User: How can a helical binder cover a surface where aromatic and aliphatic side chains lie among charged ones? The target is a BAR domain-containing protein from Rhabditida.

Target: MLRTFQGYWNSYSTLVNEKDYTEDIERMKASATAIAASLTEFGKTLRETELPNDADSTARILELQTAEKMAIKEEFKIAVRKGFTLLKSVRQLDKKPTPEQLSPTRLHNVTAIERMLVQLEETERSFDSFWTKHERRLRYCLELRQFEDSFRKVGRLAPFTSSS

Starting binder: GDLKKRRKELKKIRKEIKAIIKLLKKLFKKMLKKAKKVYPADDEEDRKEFKKETKRPRKLAKEIIKKKLKELAKVDAELAEVEAAIAA

Folding the sequences together gives this model.
Amino acid sequence: MLRTFQGYWNSYSTLVNEKDYTEDIERMKASATAIAASLTEFGKTLRETELPNDADSTARILELQTAEKMAIKEEFKIAVRKGFTLLKSVRQLDKKPTPEQLSPTRLHNVTAIERMLVQLEETERSFDSFWTKHERRLRYCLELRQFEDSFRKVGRLAPFTSSS
Amino acid sequence: GDLKKRRKELKKIRKEIKAIIKLLKKLFKKMLKKAKKVYPADDEEDRKEFKKETKRPRKLAKEIIKKKLKELAKVDAELAEVEAAIAA
């Protein structure tokens, strides 16, 4: 019957040697692990950052930590791009002119890649939120140090009493 | 002869010091207004950070303005002496 034909078709695709994406998936897991290590180290750096007493130091810290944040954003971008490329490769086996089919191995690989992509995206959103709060703190500190410099500069003004 | 020149100089100095004090107060108000935009009053943690982060610039502004007010008081006192000498 129709379900017997579907079952036969699923068995037939299992007999065709599917590419084993296990190494590609393990490389993706390694990339996620590297990002997690970078996030852990960067998070420690941000939590241990004390707000400086002068504008130049605050601006320097903001510049350095912004560059490190952008390097981490690039790690996310690369990992996500590799994940989508791999997902497309695994899914393209469904585009052959044969009837659409689901194999346990292909379903497992698609699910694993999709779960990792969701996890990367959620982690990046959390990182962005964490960075936004820290950046706000630094930028405000910079504004306060600059106002203090302006107050001191205006406070040192003297009347132009001498017509010299 | 020179008392009237000194009075004119002192009045100019007084006007300039008053302008500096007015500028300092304006800069301080702008700082507080910007600070409230960053740390709105609807979050206990933001309110705590607002107090903590503005404590140092508030103290600095108070001391600098106080110093300028002392300078103004010295000019007012000298102007009063010169005006009294002219009237004598």

Expert: It has to bury the greasy groups while leaving the charges with partners or water. All structures and outcomes here are model predictions, untested by experiment.

User: The first mutant has M31→A and A61→V. The binder's M31 lies against the target's L144 and F147, and its A61 against F151. Do these changes impair binding?

Expert: No, predicted binding is intact. A31 keeps only F147, while V61 reaches both phenylalanines, perhaps offsetting the loss. The starting binder stays.

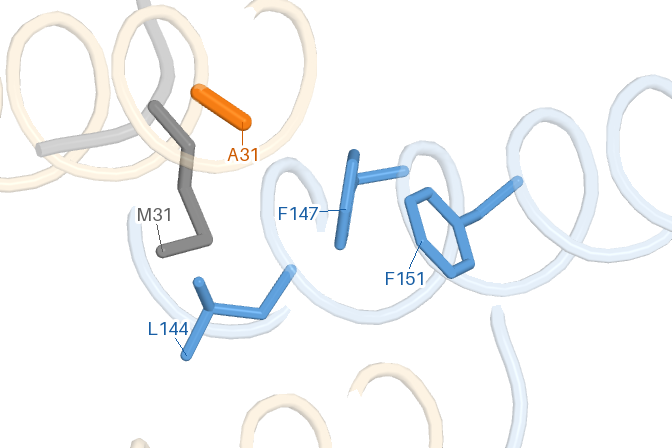
M31→A beside L144, F147 and F151, with the old side chain gray, the new one orange and target residues blue. Dashes in these pictures mark polar contacts in a single prediction; the text goes by what most predictions agree on, which may be fewer bonds.

User: Binder E16 touches P159 and hydrogen-bonds to the F160 backbone, while K34 grazes E143. Is the binder improved by E16→R with K34→R?

Expert: It appears not; predicted binding hardly moves. R16 keeps P159 and bonds to the A158 backbone instead. R34 forms a salt bridge with E143, possibly too exposed to add much.

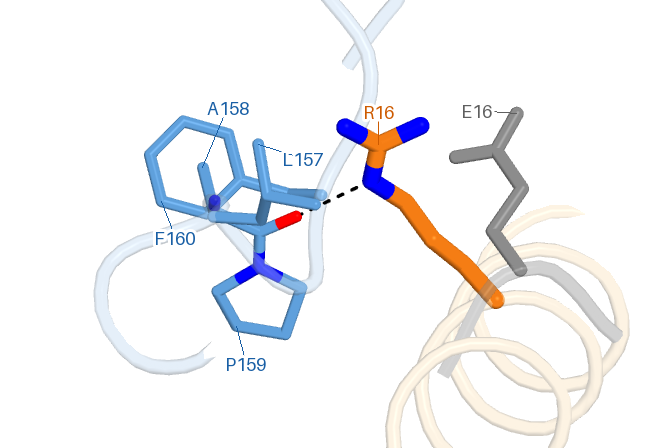
E16→R beside target L157, A158, P159 and F160.

User: Binder E53 rests on Y140, and L60 on E148 and R152. Do E53→V and L60→M improve binding, or are they a liability?

Expert: Neither; the pair is predicted to be neutral. V53 touches Y140 and L144, and M60 keeps leucine's partners, suggesting a like-for-like swap there.

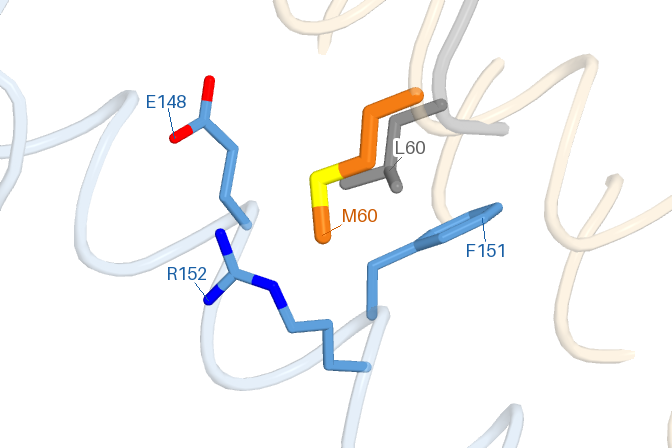
L60→M beside target E148, F151 and R152.

User: Binder R56 hydrogen-bonds to the target's N53 and pairs with E148, close to the positive R145 and R152. How does R56→H, with K34→R again, stack up?

Expert: Roughly level in the predictions. R34 again pairs with E143, and H56 hydrogen-bonds to E148. Relief from repulsion may balance the lost salt bridge and N53 bonds.

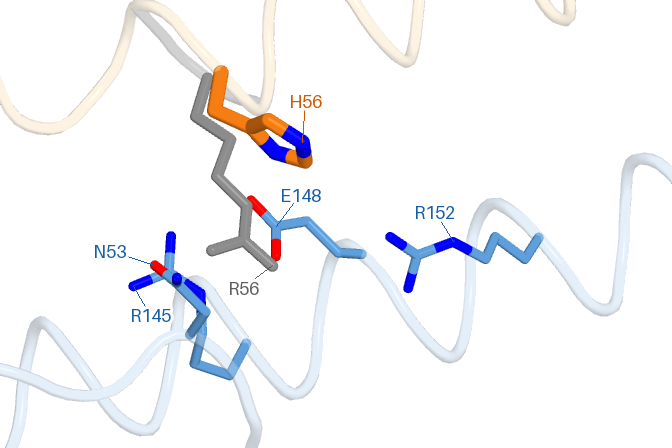
R56→H beside target N53, R145, E148 and R152.

User: On the binder's first helix, L27 touches F151, and V38 touches R136 and Y140. Do L27→M and V38→F strengthen or weaken the complex?

Expert: They strengthen the modelled complex, making this the best design so far. M27 spans S150, F151 and V154, while F38 adds R139 and E143 to valine's partners. Both probably bury more surface, though their shares cannot be separated.

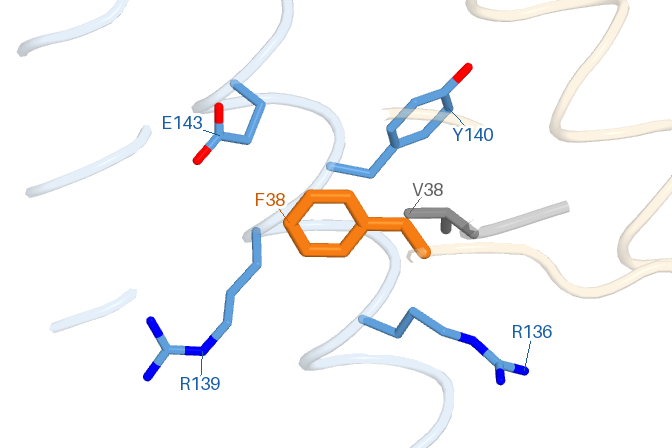
V38→F beside target R136, R139, Y140 and E143.

User: Binder I20 sits on L157, and K68 hydrogen-bonds to the G155 and L157 backbone. What is expected of I20→V with K68→D?

Expert: Binding is likely comparable to the best design so far. Both new residues touch L157, but the backbone bonds and the binder's P159 contacts disappear. Fresh contacts around G155 and L157 may compensate.

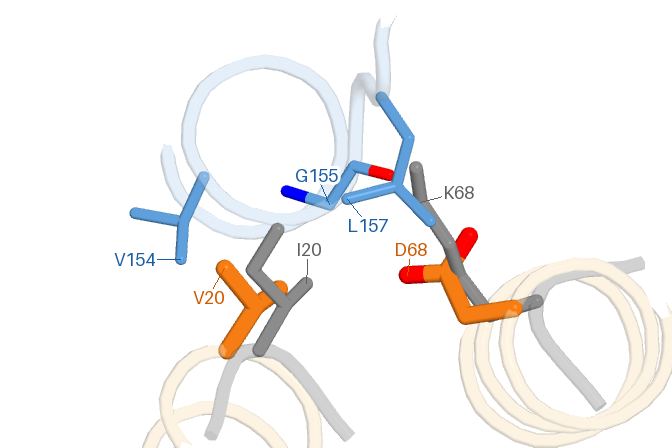
K68→D and I20→V beside target V154, G155 and L157.

User: In the binder's second helix, P57 lies against L144, F147 and E148, and I65 against F151. Do P57→I and I65→L impair binding?

Expert: No, predicted binding improves, and this becomes the best design so far. I57 keeps proline's partners, while L65 only brushes F151. Replacing proline restores a backbone NH and may steady the helix, though neither change is seen alone.

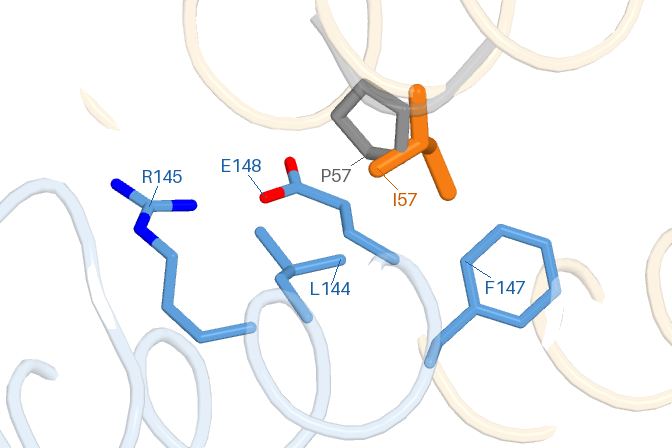
P57→I beside target L144, R145, F147 and E148.

User: The binder's loop residue D43 skims K133, while E49 touches L51 and pairs with R137. Is the design improved by D43→T and E49→A?

Expert: It appears not; predicted binding worsens. Neither replacement holds a steady target contact. Removing acids beside this basic stretch, especially the partner of R137, plausibly explains it.

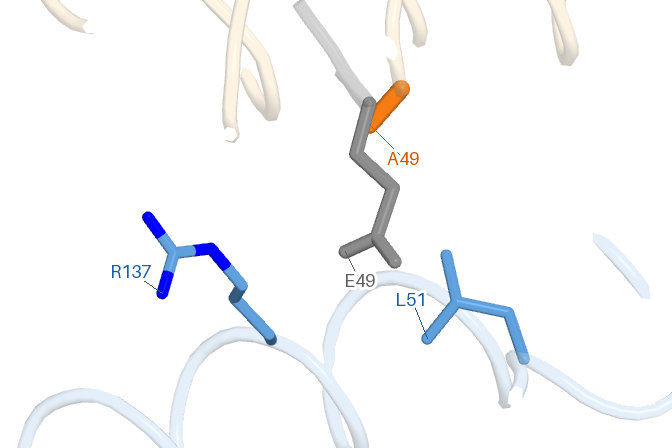
E49→A beside target L51 and R137.

User: Binder A35 rests on Y140. E53 now touches L51 and L144 and forms a salt bridge with R145. Are A35→T and E53→D a help or a liability?

Expert: A predicted liability. Both new residues hydrogen-bond to Y140, but D53 loses L51 and R145. Aspartate may be too short to bridge that gap, although threonine could also contribute.

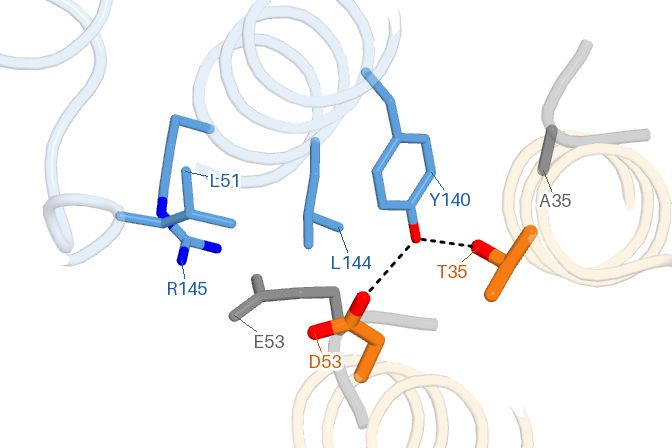
E53→D and A35→T beside target L51, Y140, L144 and R145.

User: Binder I13 touches P159. How does I13→A, with E53→V at the residue facing R145, compare with the best design so far?

Expert: Far behind it in the predictions. A13 still meets P159, but V53 loses the salt bridge and scarcely reaches L144. Valine was tolerated earlier, when E53 lacked that bridge, so its cost may depend on context, or I13→A may share the blame.

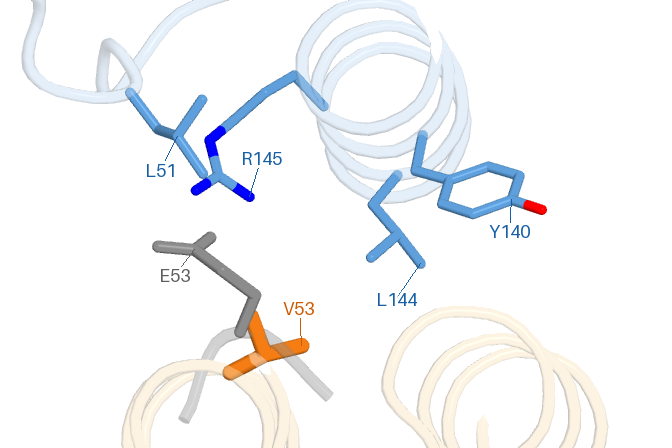
E53→V beside target L51, Y140, L144 and R145.

User: Binder L23 touches V154, and R56 still engages the target's N53, R145 and E148. Do L23→T and R56→V strengthen or weaken the complex?

Expert: They weaken the modelled complex. T23 keeps V154, while V56 merely grazes E148. Unlike the tolerated histidine, valine cannot hydrogen-bond to that acid, which may matter, as may the polar threonine against V154.

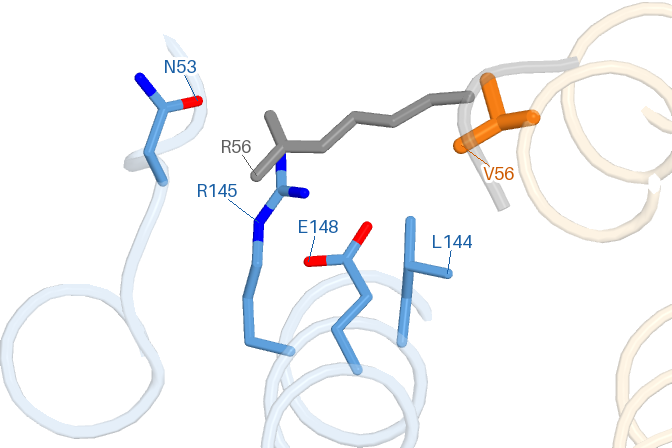
R56→V beside target N53, L144, R145 and E148.

User: Binder M31 now covers E143, L144 and F147, and F38 covers R136, R139, Y140 and E143. What is the expected outcome of M31→V with F38→H?

Expert: Binding is likely impaired. V31 keeps only F147, and H38 hydrogen-bonds to R136 but loses R139 and E143. Since a mutant with A31 held level, I suspect the histidine, without proof.

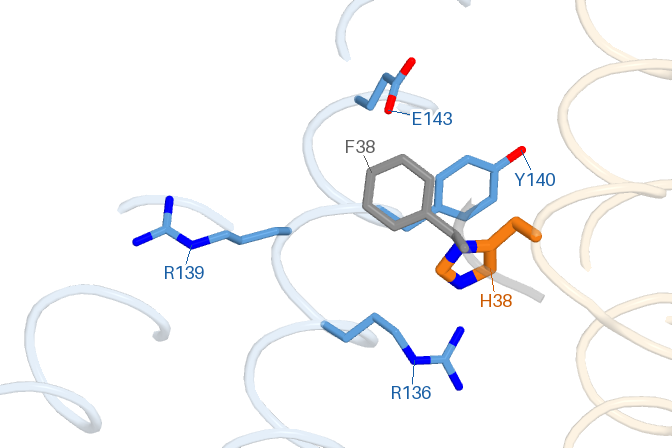
F38→H beside target R136, R139, Y140 and E143.

User: Binder E16 still meets P159 and the F160 backbone, and E53 still pairs with R145. Do E16→L and E53→R impair binding?

Expert: Yes, predicted binding falls sharply. L16 keeps P159 without the hydrogen bond. R53 still touches L51 and L144 but puts positive charge beside R145, probably turning attraction into repulsion.

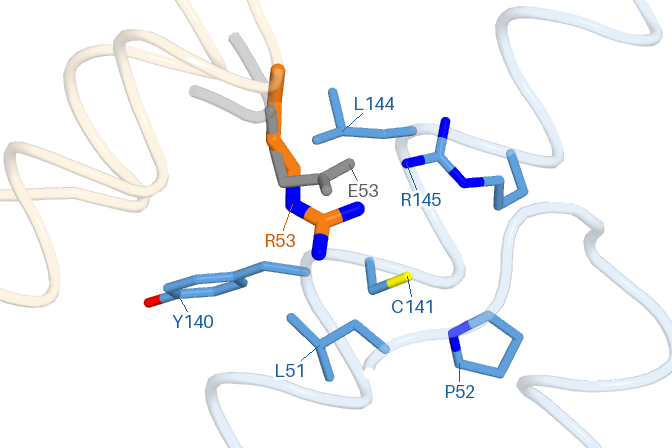
E53→R beside target L51, Y140, L144 and R145.

User: Binder K34 now forms a salt bridge with E143, and F50 lies against Y140. Is the design improved by K34→L and F50→E?

Expert: It appears not; modelled binding is weaker. L34 meets L144 and F147 in place of E143, and E50 has no lasting target contact. Losing either the charge pair or the aromatic packing could be responsible.

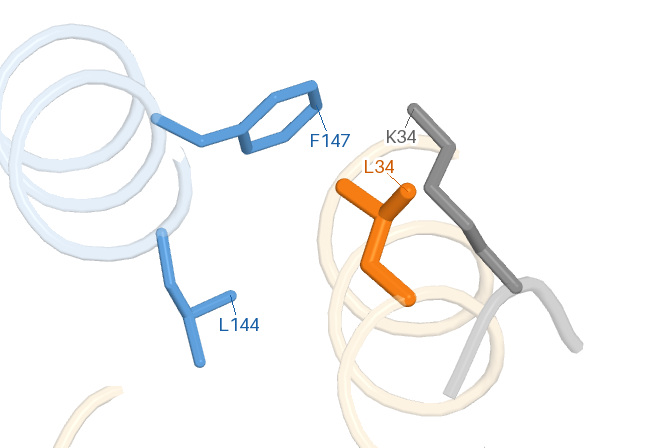
K34→L beside target L144 and F147, with the old binder laid onto the new pose.

User: Take E16→I, at the binder's contact with P159 and F160, and F38→H, at the ring covering Y140 and its neighbors. Do they help or hurt?

Expert: They are predicted to hurt. I16 keeps P159 but loses the backbone bond. H38 touches Y140 and hydrogen-bonds to E143, giving up R136 and R139. Both H38 mutants fall behind, hinting that phenylalanine's broader coverage matters, though each carries another change.

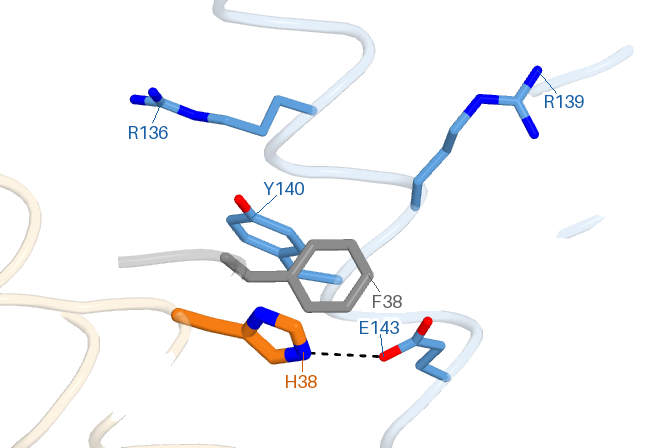
F38→H beside target R136, R139, Y140 and E143.

User: Which design is best overall, and what does this target want?

Expert: The best carries L27→M, V38→F, P57→I and I65→L. Its predicted binding is far better than the starting binder's, with a confidently modelled interface.

Final binder: GDLKKRRKELKKIRKEIKAIIKLLKKMFKKMLKKAKKFYPADDEEDRKEFKKETKRIRKLAKEILKKKLKELAKVDAELAEVEAAIAA

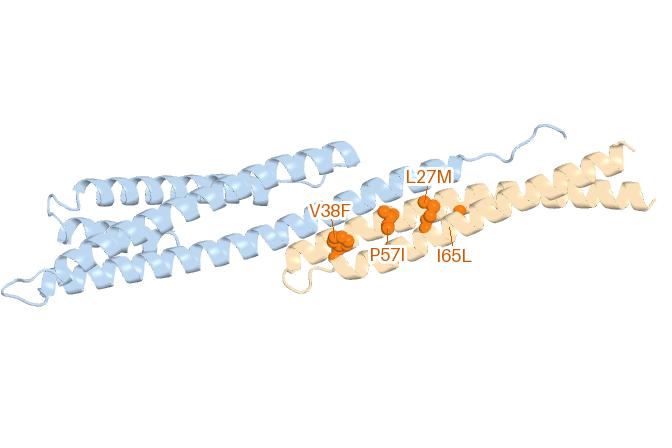
The whole final complex, with the target pale blue, the binder pale orange and side chains that differ from the start as orange spheres.

The predictions favor hydrophobic coverage of the target's Y140, L144, F147, F151 and V154. On the binder, that means a flexible methionine at 27, aromatic rings at 38 and 50, and isoleucine rather than proline at 57, supported by L24, F28 and M31.

Around that core they favor polar side chains that reach their partners: binder E49 for R137, E53 for R145, lysine or arginine at 34 for E143, and a hydrogen-bond donor at 56 for E148. Binder positions 20, 60 and 68 appear more forgiving.

They argue against shortening E53 or reversing its charge once it pairs with R145, stripping acids near R137, and putting histidine at 38. Because every mutant combines changes, these preferences for single positions remain inferences.